The target was the CBM20 domain of 4-alpha-glucanotransferase DPE2 from Oryza sativa subsp. japonica.

Target sequence: SLEPEDIVVQFIVSCPRLGAGSTVVVTGSNPQLGRWQTQDGLKLNYVGDSIWKANCLLRKSEFPIKYKYCKISEAGVSSLEFGPNREADVDLSSPKPSRYVLLSDGALRESPWRG

Starting minibinder sequence: QDEGSNQVEITIYEKKDDNGVTYKVIVIVKKNGKETRKTYTIKVKSESEKPKVIAKAMRIAQEALQ

This is the structural model for those sequences.
Amino acid sequence: SLEPEDIVVQFIVSCPRLGAGSTVVVTGSNPQLGRWQTQDGLKLNYVGDSIWKANCLLRKSEFPIKYKYCKISEAGVSSLEFGPNREADVDLSSPKPSRYVLLSDGALRESPWRG
Amino acid sequence: QDEGSNQVEITIYEKKDDNGVTYKVIVIVKKNGKETRKTYTIKVKSESEKPKVIAKAMRIAQEALQ
Repeated sequence: SLEPEDIVVQFIVSCPRLGAGSTVVVTGSNPQLGRWQTQDGLKLNYVGDSIWKANCLLRKSEFPIKYKYCKISEAGVSSLEFGPNREADVDLSSPKPSRYVLLSDGALRESPWRG
Repeated sequence: QDEGSNQVEITIYEKKDDNGVTYKVIVIVKKNGKETRKTYTIKVKSESEKPKVIAKAMRIAQEALQ
């Protein structure tokens, strides 16, 4: 079972323009997300309909978190989503025996002029 | 403004007694700048069924994000 400080976070993103053999990761400022190093980011699993998901165990003390989704080509070339860092927070006013947070982030943000 | 980005928080309380385990599941949906809250009570025979309760909570959360 989860410890009182534990929060399970599910990252959910759509990536409809992903090339064959490519994958999706999420990276961010905290260690579980690779400290902004895409090679150390949390790998997402494809679940159909262009949707990618993964769970990550975090501690309450790590919130708010900042993160971005990244495409990794079959050749290993990384491409971070365009736009500002995404941010997530939780209410820390009361310890609970368990907590789950789902982050439904819509589509991975593509560069408007990338050819 | 948070269009295109939505969040659900799930809190699960557990109370055991001689007859089983009662789970109180609180689902807080933050969508389009609006927050809604729903509470569900799920009673099971033993805590071995907790994964089923979590799975149900996750399905509720997924439907709420649609």

All structures and binding outcomes described here were computed, and experiments would be needed to confirm them.

The first trial changed the binder's glycine 4 to aspartate and glutamate 9 to glutamine. The variant's predicted binding paralleled that of the starting design, which remained the baseline. Position 4, in a loop, only grazed the target before and after. On the binder's first strand, Glu9 had rested against target Val90, whereas Gln9 hydrogen-bonded to the backbone of target Asp89 and lay against Val101 and Leu103. The binder also sat differently, so these contacts probably reflected an alternative fit of similar quality.

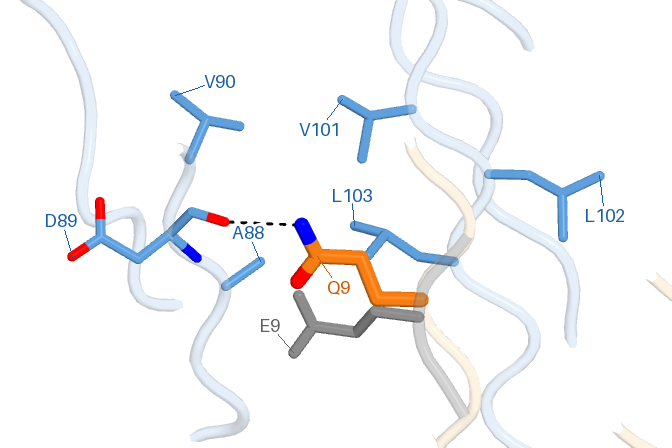
Glutamate 9 to glutamine, with the old binder overlaid on the new pose, the old side chain gray, the new one orange, and target residues including Asp89, Val90, Val101 and Leu103 blue. The close-ups each come from a single predicted structure, whose polar contacts are dashed; a bond that most other predictions lack is treated as absent in the text.

The second trial changed glutamine 62 to histidine and leucine 65 to isoleucine, both in the binder's helix. With these adopted, the target was predicted to be held more tightly. Gln62 had only brushed target Gln10, Lys53 and Leu102, but His62 hydrogen-bonded to Gln10 and Lys53 and packed against Leu102. Histidine's flat ring and polar nitrogens plausibly suited this border between polar and greasy surface. Ile65 kept leucine's contacts with target Leu102 and Ser104, though its share of the gain could not be separated. Both replacements entered the baseline.

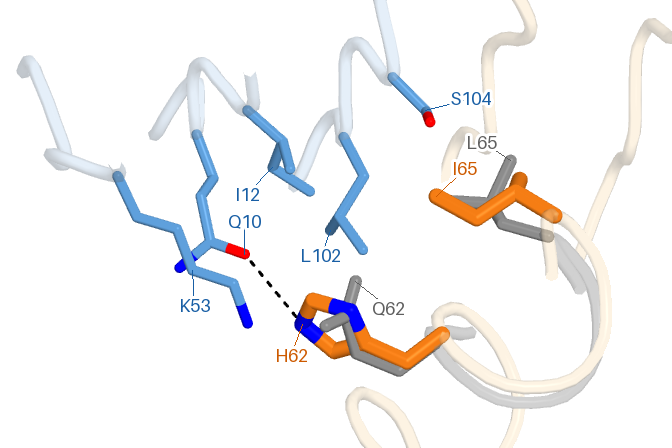
Glutamine 62 to histidine and leucine 65 to isoleucine, beside target Gln10, Ile12, Lys53, Leu102 and Ser104.

The third trial changed serine 5 to aspartate and histidine 62 to glutamate. As long as both were included, the binder was expected to fall far short of the baseline. Ser5 had hydrogen-bonded to target Asp105, and His62 to target Gln10 and Lys53, but the variant could not be placed reliably. Repulsion between Asp5 and target Asp105 was one possible cause, and a charge beside the target's nonpolar Leu102 was another. Neither replacement was kept.

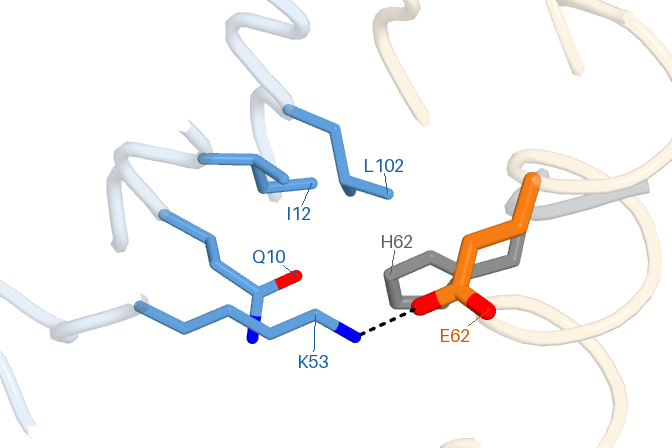
Histidine 62 to glutamate, with target Gln10, Ile12, Lys53 and Leu102.

The fourth trial changed the binder's threonine 11 to glutamate and isoleucine 12 to lysine. The computed result was far weaker binding, and the baseline stood. Thr11 had leaned on target Lys96, and binder Ile12 on target Tyr100. Glutamate near a lysine might look attractive, but no dependable complex emerged to support that pairing. Exchanging a hydrophobic neighbor of the tyrosine ring for a charged one may have been costly.

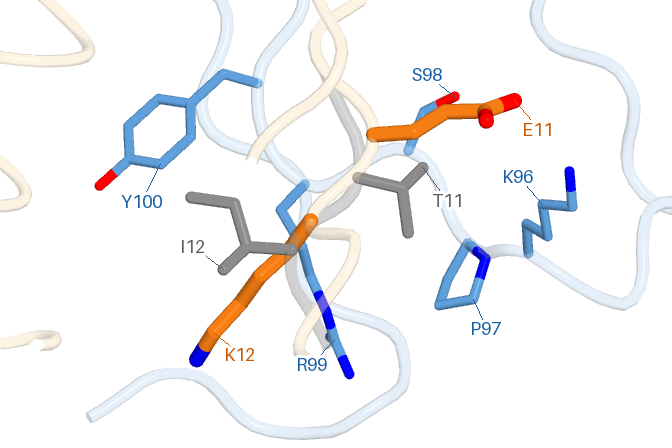
Threonine 11 to glutamate and isoleucine 12 to lysine, along target Lys96 through Tyr100.

The fifth trial changed glutamine 7 to arginine and arginine 59 to alanine. This variant outperformed the baseline in predicted binding, and both replacements were carried forward. Gln7 had hydrogen-bonded to the backbone of target Asp89 and touched Val101 and Leu103. Arg7 still lay against Leu103, while hydrogen-bonding to target Tyr67 and the Glu87 backbone and forming a salt bridge with Asp105. Its long stem and positive tip seemed to suit a hydrophobic patch with an acidic rim. Binder Glu9 lost its packing against target Val90. Position 59 had no lasting target contact in either form, making Arg7 the likelier, though unproven, contributor.

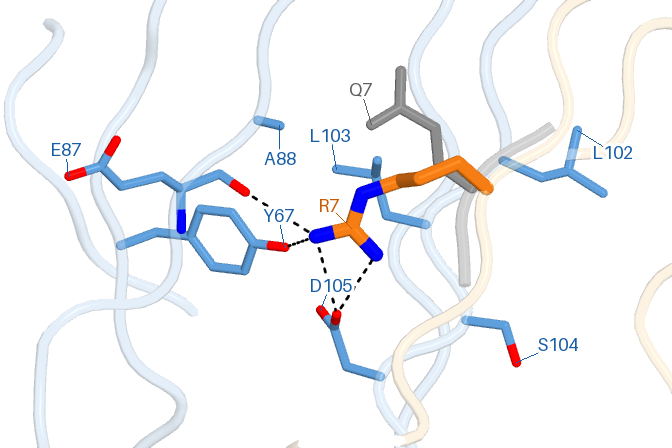
Glutamine 7 to arginine, among target residues including Tyr67, Glu87, Leu103 and Asp105.

The sixth trial changed arginine 7 to phenylalanine and histidine 62 back to glutamine. Had these been adopted, the target would have been held about equally tightly, according to the prediction. Phe7 exchanged arginine's polar bonds for packing across target Asp89, Val90, Val101 and Leu103, while Gln62 again made only glancing contact. Elsewhere, binder Asp2 formed a salt bridge with target Lys66 but approached the like-charged Glu87, and binder Tyr13 stopped packing against target Lys96. Gains may have balanced losses, and the baseline was retained.

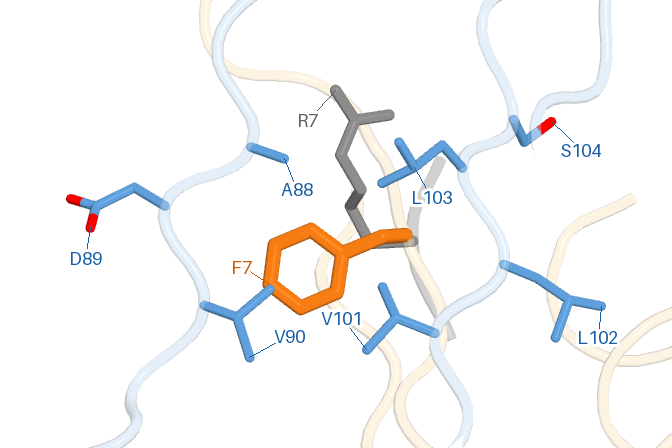
Arginine 7 to phenylalanine, with target residues including Asp89, Val90, Val101 and Leu103.

The seventh trial changed aspartate 2 to isoleucine and arginine 7 to leucine. With this pair included, the binder was predicted to underperform the baseline, so it was set aside. Asp2 had lacked a stable partner, whereas Ile2 settled against target Arg86. Leu7 touched target Val101 and Leu103 but offered neither arginine's polar bonds nor phenylalanine's broader coverage, which might explain the decline. New contacts elsewhere, including a salt bridge from binder Glu9 to target Arg99, did not make up the difference.

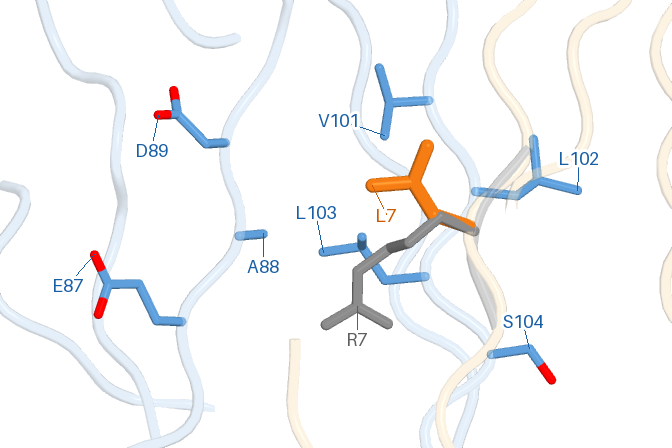
Arginine 7 to leucine, with target residues including Val101 and Leu103.

The eighth trial changed glutamate 9 to asparagine and histidine 62 to methionine. Computation gave far weaker binding, and both were dropped. In this baseline Glu9 had hydrogen-bonded to target Ser98, but the shorter Asn9 only skimmed the surface. Met62 packed against target Ile12 and Leu102 without histidine's bonds to Gln10 and Lys53, and binder Ala61 lost contact with Leu102. Losing polar contacts at both sites was a plausible cause.

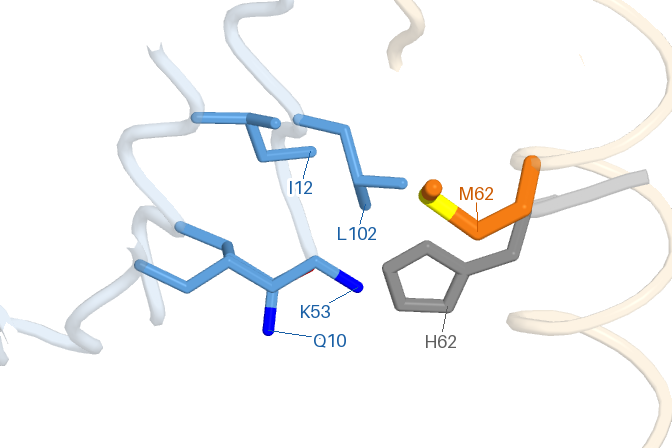
Histidine 62 to methionine, beside target Gln10, Ile12, Lys53 and Leu102.

The ninth trial changed isoleucine 10 to methionine and isoleucine 54 to tryptophan. The variant's modelled binding fell far below the baseline, which stayed in place. Both isoleucines had packed against target Tyr100, and Trp54 still did. However, the backbone at binder position 10 now paired with target Leu102 instead of Arg99 and Tyr100, and binder Asn6 paired with target Gly106 instead of Ser104. The strand had slipped along its partner, perhaps because tryptophan crowded the interface or methionine lacked isoleucine's strand-favoring branch.

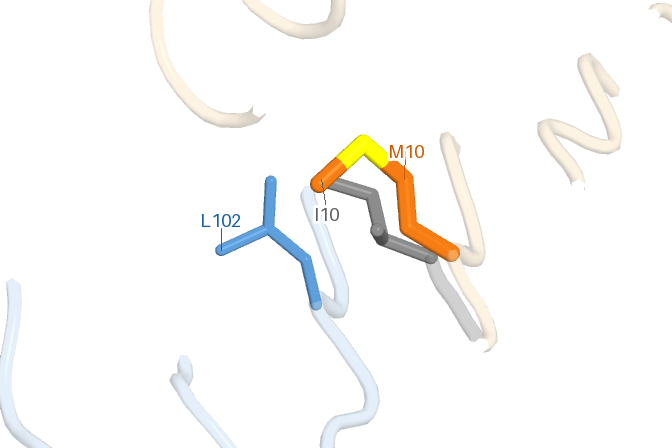
Isoleucine 10 to methionine beside target Leu102, with the old binder overlaid on the new pose.

The tenth trial changed asparagine 6 to leucine and isoleucine 54 to tryptophan. Had they been adopted, the expected hold on the target would have been far weaker. Asn6 had paired with the backbone of target Ser104, and Ile54 had met target Tyr100, but the variant's placement was too uncertain to interpret. Tryptophan's presence in another large loss strengthened the suspicion of crowding, although it was not tested alone. The baseline was unchanged.

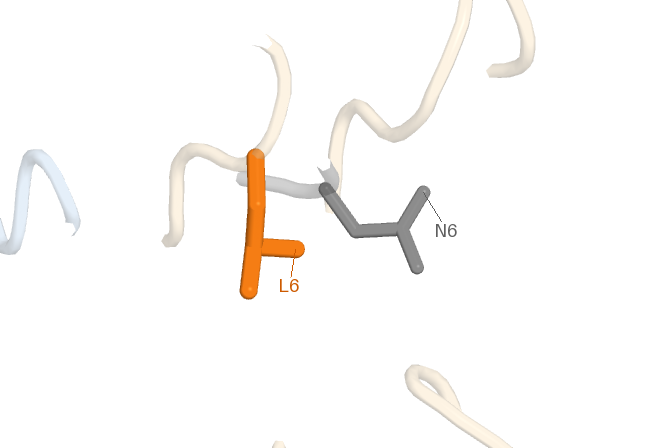
Asparagine 6 to leucine, with the old binder overlaid on the new pose and no target residue near enough to draw.

The eleventh trial changed aspartate 2 to glutamate and arginine 7 to asparagine. As long as it carried these, the binder was predicted to trail the baseline by a wide margin, and neither was kept. No trustworthy arrangement was found. Since Asp2 had no consistent target contact and glutamate preserved its charge, suspicion fell on Asn7, which was uncharged and probably too short to reach target Tyr67 and Asp105.

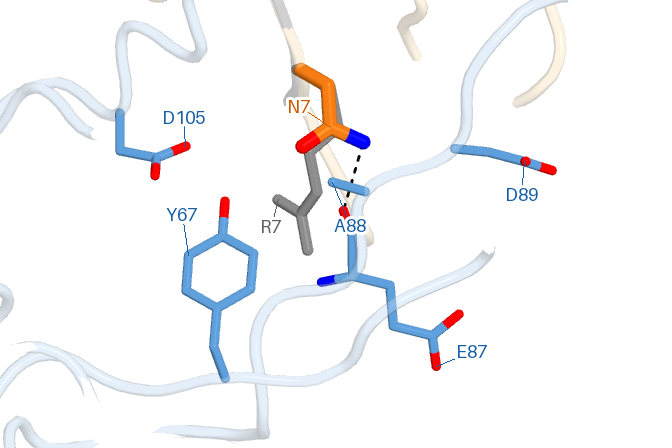
Arginine 7 to asparagine, with the old binder overlaid on the new pose and target residues including Tyr67, Glu87 and Asp105.

The twelfth trial changed asparagine 6 to isoleucine and isoleucine 54 to valine. The computed outcome was far tighter binding, and the pair joined the baseline. Ile6 kept the backbone pairing with target Ser104, and Val54 stayed against target Tyr100. Binder Ile65 regained packing against target Leu102, while the hydrogen bonds from binder Ser5 to target Asp105 and from binder His62 to target Lys53 disappeared. These contacts did not explain so large a gain. Isoleucine favors strands more than asparagine does, and valine may have fitted more comfortably, but neither effect was isolated.

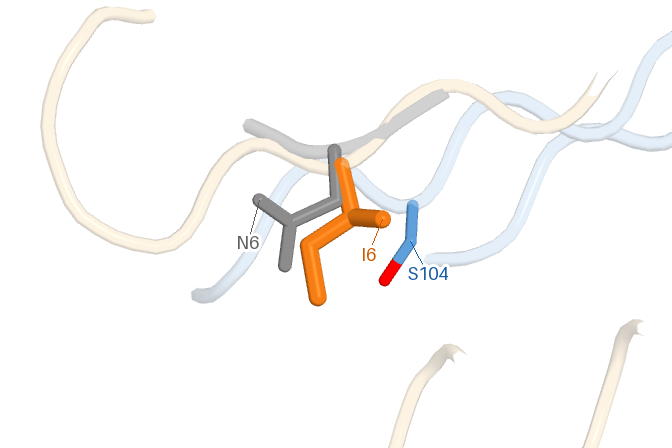
Asparagine 6 to isoleucine, beside target Ser104.

The thirteenth trial changed glutamine 1 to asparagine and valine 29 to threonine. The variant's predicted binding roughly matched the baseline, which was retained. Position 1 only brushed the target in either form, and position 29, on the binder's second strand, made no persistent contact. Their marginal involvement probably explained the result, despite some contact changes elsewhere.

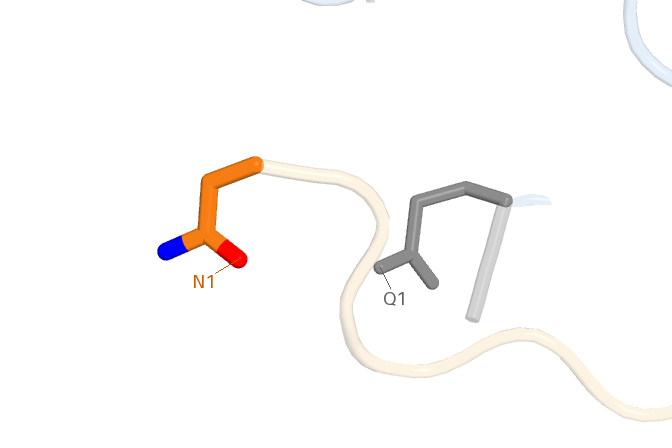
Glutamine 1 to asparagine, with the old binder overlaid on the new pose and no target residue within drawing range.

The fourteenth trial changed arginine 7 to tyrosine and isoleucine 65 to methionine. With these in place, the target was expected to be held about as tightly as before. Tyr7 gave up arginine's polar partners but hydrogen-bonded to the backbone of target Asp89 and covered Val101 and Leu103. Met65 kept target Leu102 and exchanged Ser104 for target Ile12. Binder Glu9 gained salt bridges to target Lys96 and Arg99, while binder Ala61 lost its packing. An aromatic ring again seemed workable at position 7, but the baseline stood.

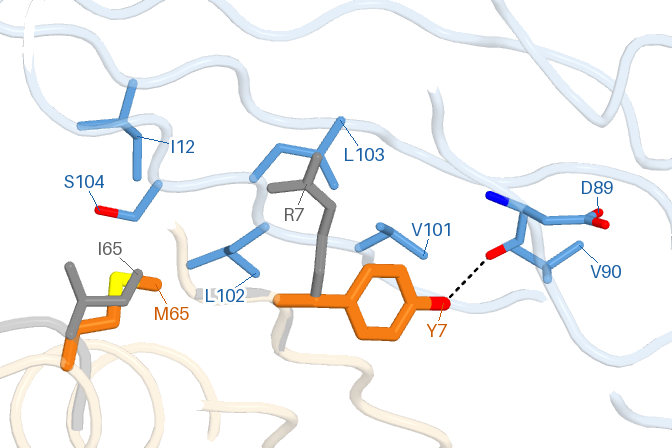
Arginine 7 to tyrosine and isoleucine 65 to methionine, with target residues including Ile12, Asp89, Val101, Leu102 and Leu103.

The best design overall came from the twelfth trial. It carried Ile6, Arg7, Val54, Ala59, His62 and Ile65, had a confidently modelled interface, and was predicted to bind far better than the start.

Final sequence: QDEGSIRVEITIYEKKDDNGVTYKVIVIVKKNGKETRKTYTIKVKSESEKPKVVAKAMAIAHEAIQ

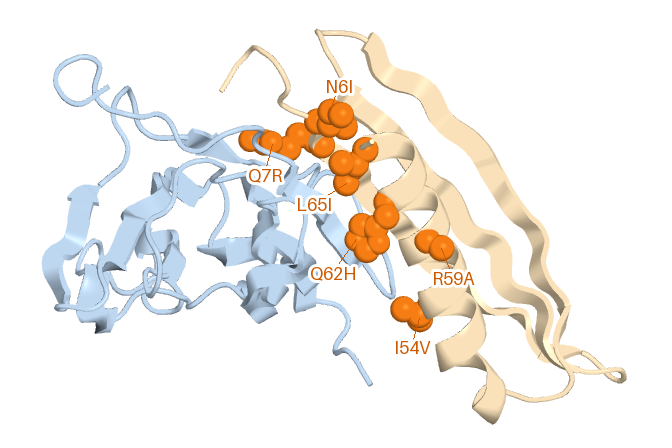
The whole final complex, with the target pale blue, the binder pale orange, and side chains that differ from the start as orange spheres.

The predictions favored a binder strand whose positions 6, 8, 10 and 12 paired through the backbone with target Ser104, Leu102, Tyr100 and Ser98. The best design had isoleucine or valine at each, with Thr11 and Tyr13 resting on target Lys96 and Pro97. From the binder's helix, nonpolar Val54, Met58, Ala61 and Ile65 covered target Tyr100 and Leu102, and Lys50 hydrogen-bonded to target Ser98. Binder position 7 suited arginine reaching target Tyr67, Glu87 and Asp105, though variants with aromatic rings there did about as well. Position 62 suited histidine between target Gln10 and Leu102, with glutamine tolerated.

The predictions disfavored designs with tryptophan at 54, leucine or asparagine at 7, glutamate or methionine at 62, or new charges at 5, 11 and 12. Each of those replacements came with a partner, so the cautions applied most firmly to the pairs tried.